The binder covers a broad surface of Probable N-acetyltransferase 14, running across several strands and onto neighbouring loops and helices, with hydrophobic patches set among many charged residues.

Target sequence: MDLLLLADPSEKLIAQYLRRGDCYVAKTEDGDFVGVYVLLPTRPDTAELVNVAVDERHQGNGIGKALVLHAIDTARREGYRTIEAGTGNSSVGQLALYQKCGFRIVGVDLDFFARHYDEPIFENGIRCRDMIRMSQDL

The binder is a nanobody that starts as: EVQLQESGGGLVQAGGSLRLSCAASGSLHPHALFGWYRQAPGKQREVVAVITSRGGAKYVDSVKGRFTISRDNAKNTVYLQMNSLKPEDTAVYYCNVQFPYKSGNGEWGKGTLVTVSS

Modelled complex:
Amino acid sequence: MDLLLLADPSEKLIAQYLRRGDCYVAKTEDGDFVGVYVLLPTRPDTAELVNVAVDERHQGNGIGKALVLHAIDTARREGYRTIEAGTGNSSVGQLALYQKCGFRIVGVDLDFFARHYDEPIFENGIRCRDMIRMSQDL
Amino acid sequence: EVQLQESGGGLVQAGGSLRLSCAASGSLHPHALFGWYRQAPGKQREVVAVITSRGGAKYVDSVKGRFTISRDNAKNTVYLQMNSLKPEDTAVYYCNVQFPYKSGNGEWGKGTLVTVSS
């Protein structure tokens, strides 16, 4: 299955990716859910990776990277020219992950989280205020 | 901080039905990802179902055909219709919301107990 990442140690845990609409779910051979991502068309020729979530039982095993790489491959296979992503200014681990997967910083949406949420959000001891916009040509 | 309020749990006989609801308070990005999880006694918490803002839903194999997740985006509310309940479905059911464009597991409700008697 060309959707599996053969050289990645997390490949032992991910046996398949299943699509339902804009949601993609990664599962083990035993049928256990290990992760999910959401990929939305935002403009002609552009897809946006909106959510990436790894099951608590499987965190720390490289599954987040596998999900992002799979989303990139999915967007390429579906004919998009660009994949976009975004992450909060406080989400330093996710920022690193996206860059390791070939994304580049292309802008900042100041106060994105302040506009969308009534209460301050804190992560890593940092107020989450801004969305760092990222993209990759496919 | 977004807060999640579950309701609809209780005691039901095998073969019966329950409908769980989970309302998110506060402003929430329209593409927030909602899900239902459950934790049975002595087991780890597991996913039951997830649903996107556009209605894309996925289920764990053990509940396919019996459970239906749905959402009302205007109310920021997610539902789990649970039909043909089995004693094995007995668990505390948790609502979860994942924030778009942000790391972490989002926010969790406090849970609602579902007990299925034989």
């Amino acid at each position: 299955m060309d959707l599996l990442l053969l050289a990645d140690p997390s490949e032992k845990l991910i046996a398949q990716y299943l699509r339902r609409g804009d949601c993609y779910v990664a599962k083990t051979e035993d049928g256990d859910f290990v992760g999910v991502y959401v990929l939305l068309p935002t403009r002609p020729d552009t897809a946006e990776l909106v959510n990436v979530a790894v099951d608590e039982r499987h965190q720390g095993n490289g599954i987040g990277k596998a999900l992002v790489l799979h989303a990139i491959d999915t967007a390429r296979r579906e004919g998009y020219r660009t994949i976009e992503a975004g992450t909060g200014n406080s989400s330093v681990g996710q920022l690193a992950l996206y860059q390791k997967c070939g994304f580049r910083i292309v802008g900042v949406d100041l106060d994105f989280f302040a506009r969308h949420y009534d209460e301050p959000i804190f992560e890593n001891g940092i107020r989450c205020r801004d969305m760092i916009r990222m993209s990759q040509d496919l | 901080e977004v807060q999640l309020q579950e309701s609809g749990g209780g005691l039901v006989q095998a073969g019966g039905s329950l409908r769980l609801s989970c309302a998110a308070s506060g402003s929430l990005h329209p593409h927030a990802l909602f899900g239902w999880y459950r934790q049975a006694p002595g087991k780890q918490r597991e996913v039951v179902a997830v649903i996107t803002s556009r209605g894309g839903a996925k289920y764990v194999d053990s509940v396919k055909g019996r459970f239906t997740i749905s959402r009302d985006n205007a109310k920021n509310t997610v539902y789990l219709q649970m039909n043909s309940l089995k004693p094995e479905d007995t668990a505390v059911y948790y609502c979860n919301v994942q924030f778009p464009y942000k790391s972490g597991n989002g926010e969790w409700g406090k849970g609602t107990l579902v007990t299925v008697s034989s």

Numbering is sequential along each chain and follows no antibody scheme. Nothing here is measured: the structures are computed, and each outcome comes from comparing the modelled interfaces. Every step mutates the parent, meaning the best binder so far.

## Step 1: position 33

L to V at position 33, in CDR1, decreases predicted affinity. The parent's leucine rests against target N51, and the shorter valine may not reach it. The variant cannot be placed reliably on the target, so this is an inference. Leucine stays.

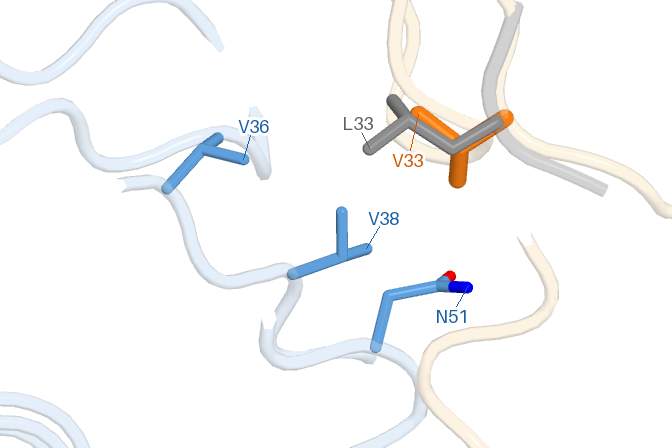
L to V at position 33, overlaid on the parent's pose, with the old side chain gray, the new one orange and target V36, V38 and N51 blue. The close-ups each come from a single predicted structure, whose polar contacts are dashed; some don't hold up in repeat predictions, and the text doesn't count them.

## Step 2: positions 57, 59 and 101

Together, A to Y at position 57, Y to W at position 59 and Y to T at position 101 decrease predicted affinity and are dropped. The two CDR2 positions contribute little contact in the parent. Its Y101, in CDR3, hydrogen-bonds to target E48 and nestles among V50, G86, F112 and M131. Losing that ring is the likeliest cause, but the mutation is not isolated and the variant's pose is uncertain.

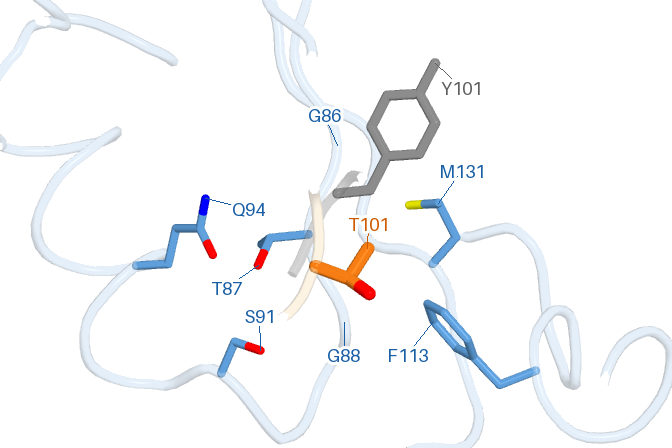
Y to T at position 101, with target G86, G88, F113 and M131.

## Step 3: position 101

With Y to R at position 101, predicted affinity decreases, so tyrosine remains. Arginine could in principle pair with target E48, yet no dependable pose emerges. A flexible, charged side chain probably suits the surface around target F112 and M131 less well than a ring.

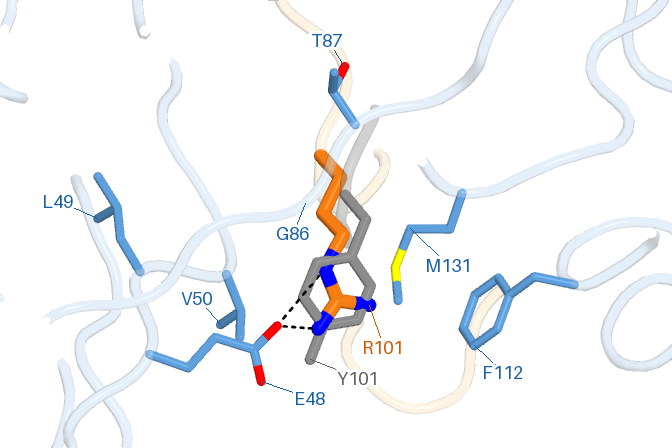
Y to R at position 101, with target E48, V50, F112 and M131.

## Step 4: position 98

Q to N at position 98, in CDR3, increases predicted affinity and enters the parent. Glutamine only grazes target N51 and A53, whereas asparagine hydrogen-bonds to N51. The shorter side chain seems to place its amide better, although binder N105 loses its hydrogen bond to target Q59.

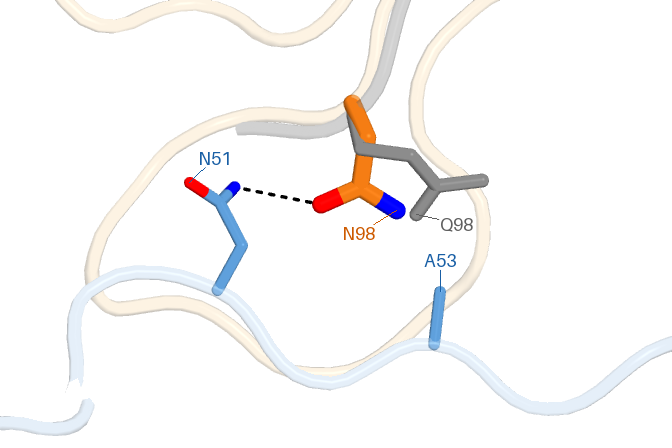
Q to N at position 98, with target N51 and A53.

## Step 5: position 103

S to H at position 103 sharply decreases predicted affinity and is discarded. This CDR3 serine makes hydrogen bonds with target S91, Q94 and E123. A bulky ring may crowd that polar site, though the variant's placement is too uncertain to show it.

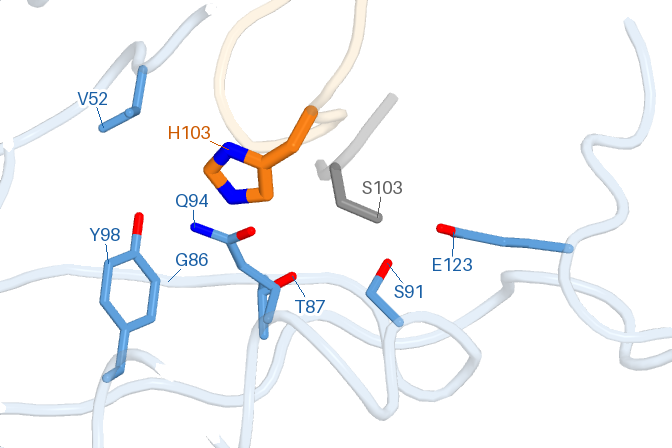
S to H at position 103, with target S91, Q94 and E123.

## Step 6: position 26

G to R at position 26, in CDR1, brings a large decrease in predicted affinity. Glycine merely brushes target D118 and the variant has no reliable pose, so the contacts do not explain the loss. Glycine stays.

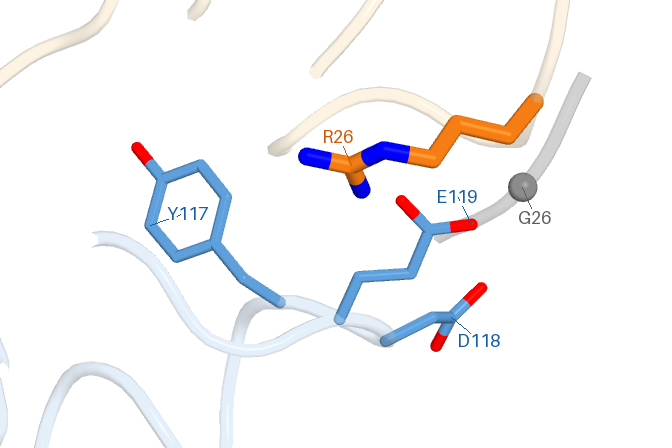
G to R at position 26, with target Y117, D118 and E119.

## Step 7: position 99

After F to A at position 99, predicted affinity decreases steeply, and the parent stands. Its CDR3 phenylalanine leans on target Y117. The variant's contacts are unresolved, but a methyl group is probably too small to cover that ring.

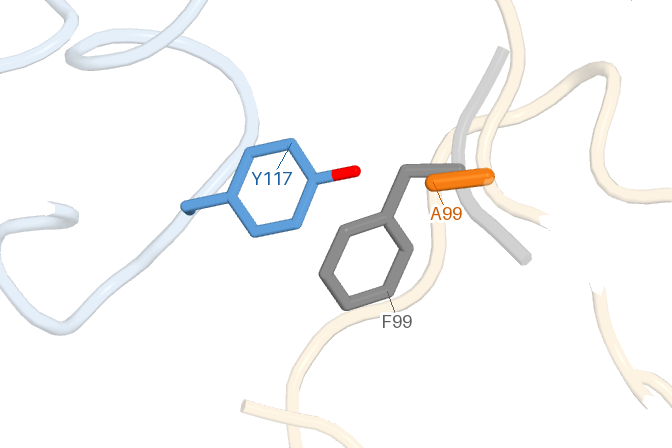
F to A at position 99, with target Y117.

## Step 8: positions 28, 59 and 99

L to W at position 28, Y to T at position 59 and F to P at position 99 greatly decrease predicted affinity. None is kept. Binder L28 and Y59 only skim the target, while proline removes the ring that meets target Y117 and may distort CDR3. With three changes and no trustworthy pose, the cause remains open.

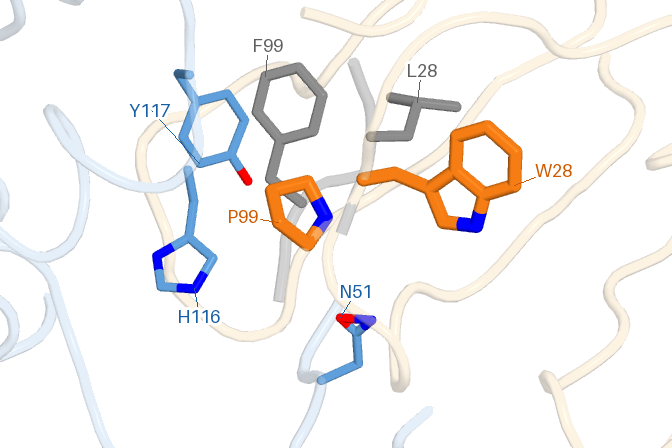
F to P at position 99 and L to W at position 28, with target N51, H116 and Y117.

## Step 9: positions 28, 33 and 101

Combining L to F at position 28, L to K at position 33 and Y to L at position 101 decreases predicted affinity markedly, leaving the parent unchanged. Lysine puts a charge where leucine meets target V36 and V38, and position 101 loses its ring. Either could hurt, but the variant's binding mode is unclear.

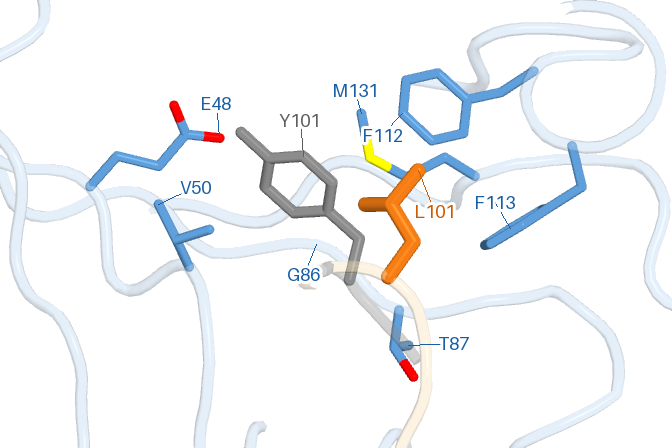
Y to L at position 101, overlaid on the parent's pose, with target E48, V50, F112 and M131.

## Step 10: positions 58, 99 and 102

K to H at position 58, F to L at position 99 and K to L at position 102 greatly increase predicted affinity, and all carry forward. In CDR2, histidine gives up lysine's contacts with target C23 and lies against V25 and F33. Binder L99 still meets target Y117, so that contact needs no aromatic ring.

Binder L102 keeps the packing against target F113 and I121 without lysine's salt bridge to E123, which suggests that the patch suits a nonpolar partner. Nearby, binder Y101 gains target F113 and binder N105 regains Q59, while binder S103 trades hydrogen bonds with target S91 and Q94 for another with E123. No single mutation can take the credit.

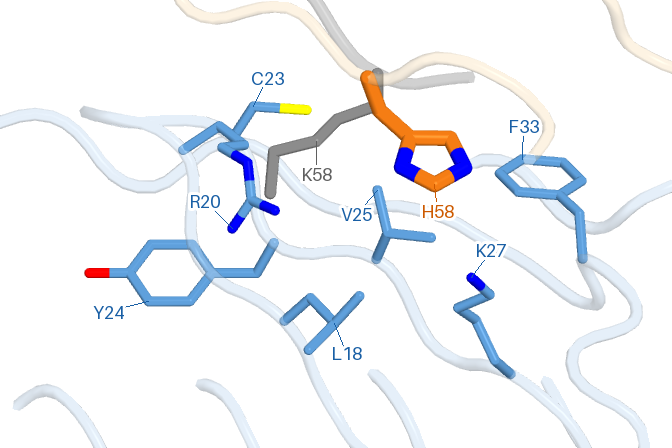
K to H at position 58, with target C23, V25 and F33.

## Step 11: positions 53, 56 and 58

With S to G at position 53, G to S at position 56 and H to M at position 58, predicted affinity increases, giving a new parent. Position 53 has no stable contact before or after. Binder S56 hydrogen-bonds to target D22 and the backbone of R20 and D22, where glycine hardly touches. The flexible M58 extends the packing from target V25 and F33 to L18, R20 and C23. Binder V50 and V60 also gain contacts with target V36 and F33, respectively. Both the polar and nonpolar gains plausibly contribute.

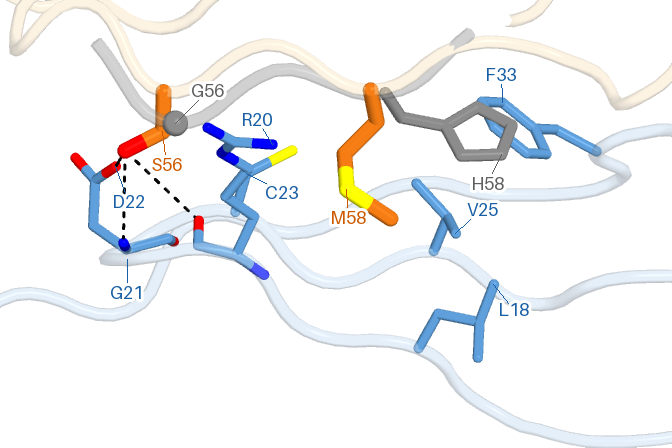
H to M at position 58 and G to S at position 56, with target L18, R20, D22, V25 and F33.

## Step 12: positions 33, 58 and 101

L to Q at position 33, M to Y at position 58 and Y to S at position 101 strongly decrease predicted affinity and are set aside. The binder adopts a different pose. Its Q33 bonds to the backbone of target N51, but its Y58 shifts to target D22, V38 and L40, and its S101 only grazes Q94 and L97. Losing two well-packed side chains probably outweighs the new bond.

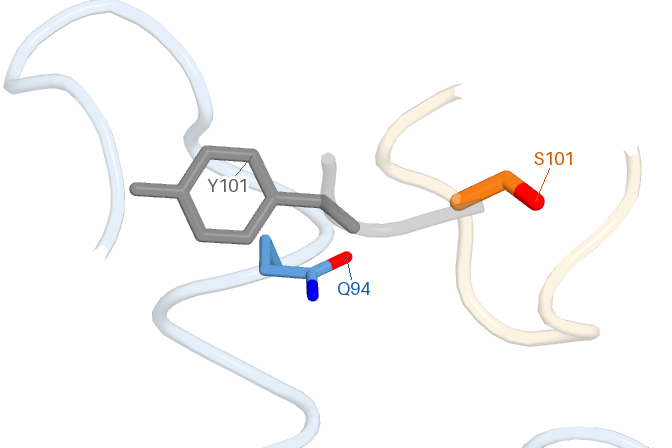
Y to S at position 101, with the parent overlaid on the new pose and target Q94 shown.

## Step 13: position 101

Y to F at position 101 leaves predicted affinity essentially unchanged, and the parent keeps tyrosine. Phenylalanine loses the hydrogen bonds to target E48 and Q94 but preserves the packing and the backbone bonds with target V50 and G88. The ring therefore appears to matter more than the hydroxyl.

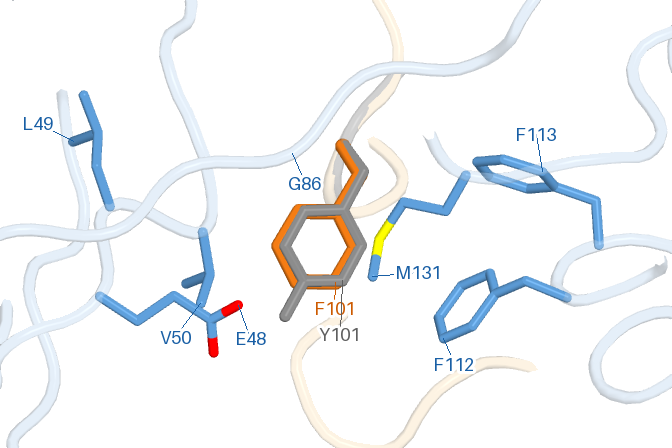
Y to F at position 101, with target E48, V50, F112, F113 and M131.

## Step 14: positions 26, 98 and 99

G to E at position 26, N to Y at position 98 and L to I at position 99 produce a large decrease in predicted affinity and are dropped. Glutamate bonds to the backbone of target D118 but brings two negative charges together. Tyrosine presses on target A53, which the parent's N98 now touches only lightly, as it does N51. Isoleucine keeps target Y117. Contacts with target V36 and G31 disappear elsewhere, so repulsion or added bulk may be unsettling the fit.

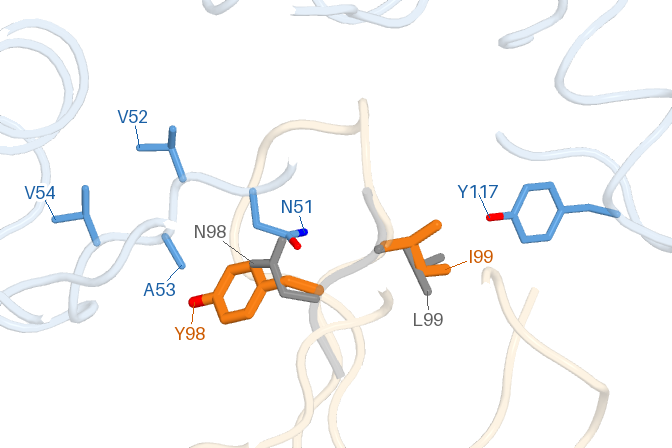
N to Y at position 98 and L to I at position 99, with target N51, A53 and Y117.

## Step 15: positions 52, 58 and 103

Under T to R at position 52, M to F at position 58 and S to L at position 103, predicted affinity decreases sharply, so the parent stands. Arginine replaces a hydrogen bond to target D22 with a salt bridge, but neighbouring binder R54 loses its packing. Phenylalanine reaches target K27 while abandoning L18, R20 and C23, and leucine cannot keep serine's bond to target E123. These losses seem to exceed any gain from the charge pair.

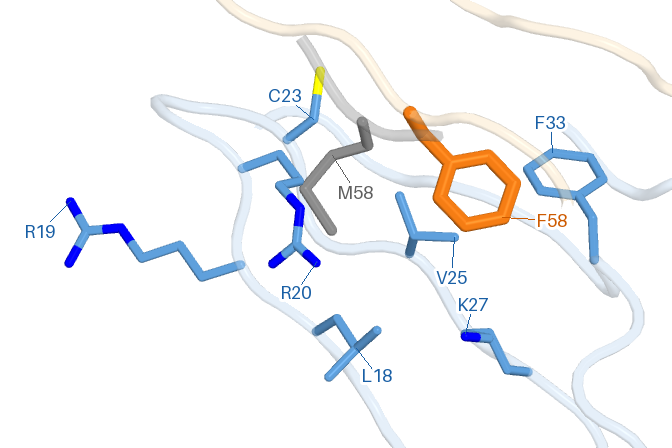
M to F at position 58, with target L18, C23, V25, K27 and F33.

## Step 16: positions 29, 52 and 99

H to F at position 29, T to S at position 52 and L to G at position 99 decrease predicted affinity and are not retained. Phenylalanine adds target F112 to the contact with H116. Serine keeps the hydrogen bond to target D22 but loses threonine's packing on D22 and C23, and glycine scarcely reaches target Y117. Lost packing is a plausible cause.

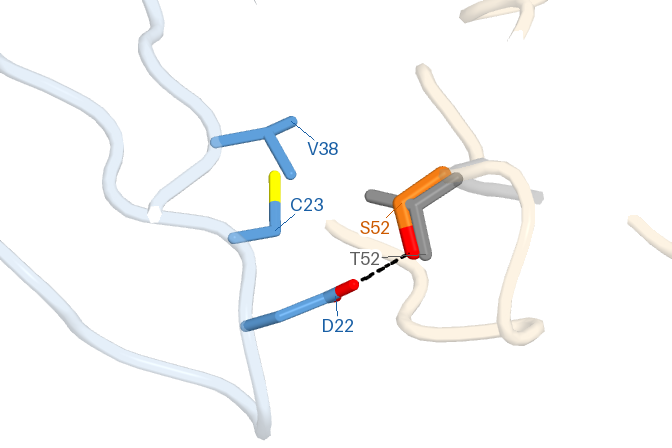
T to S at position 52, with target D22, C23 and V38.

## What the predictions favor

The best design comes from step 11, with a confidently modelled interface and a large increase in predicted affinity over the start. It carries the new residues G53, S56, M58, N98, L99 and L102.

Final sequence: EVQLQESGGGLVQAGGSLRLSCAASGSLHPHALFGWYRQAPGKQREVVAVITGRGSAMYVDSVKGRFTISRDNAKNTVYLQMNSLKPEDTAVYYCNVNLPYLSGNGEWGKGTLVTVSS

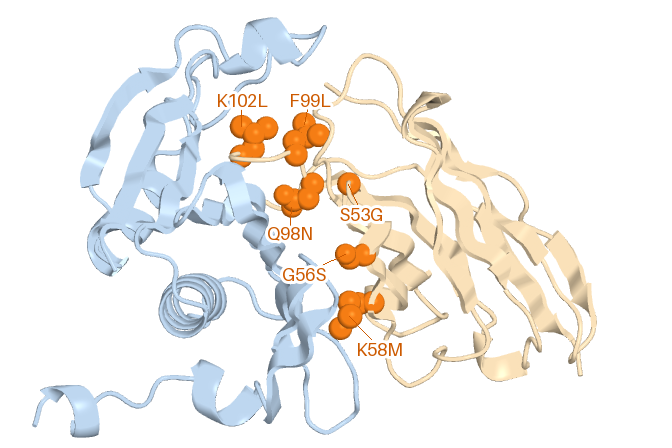
The final complex, with the target pale blue, the binder pale orange and the side chains that differ from the start as orange spheres.

In CDR3, the predictions favor an aromatic ring at position 101, either tyrosine or phenylalanine, seated among target V50, F112, F113 and M131. Around it they favor asparagine over glutamine at 98, a sizeable hydrophobic residue at 99 against target Y117, and a small hydrogen-bonding residue at 103 near target E123.

Support for leucine at 102, serine at 56 beside target D22, and methionine at 58 across the patch from target L18 to F33 comes only from combined mutations. In CDR1, binder G26 and L33 are worth keeping.

The predictions argue against removing the ring at 101, trimming 99 to a tiny residue or enlarging 103. They also give no support to adding arginine merely because an acidic target residue lies nearby.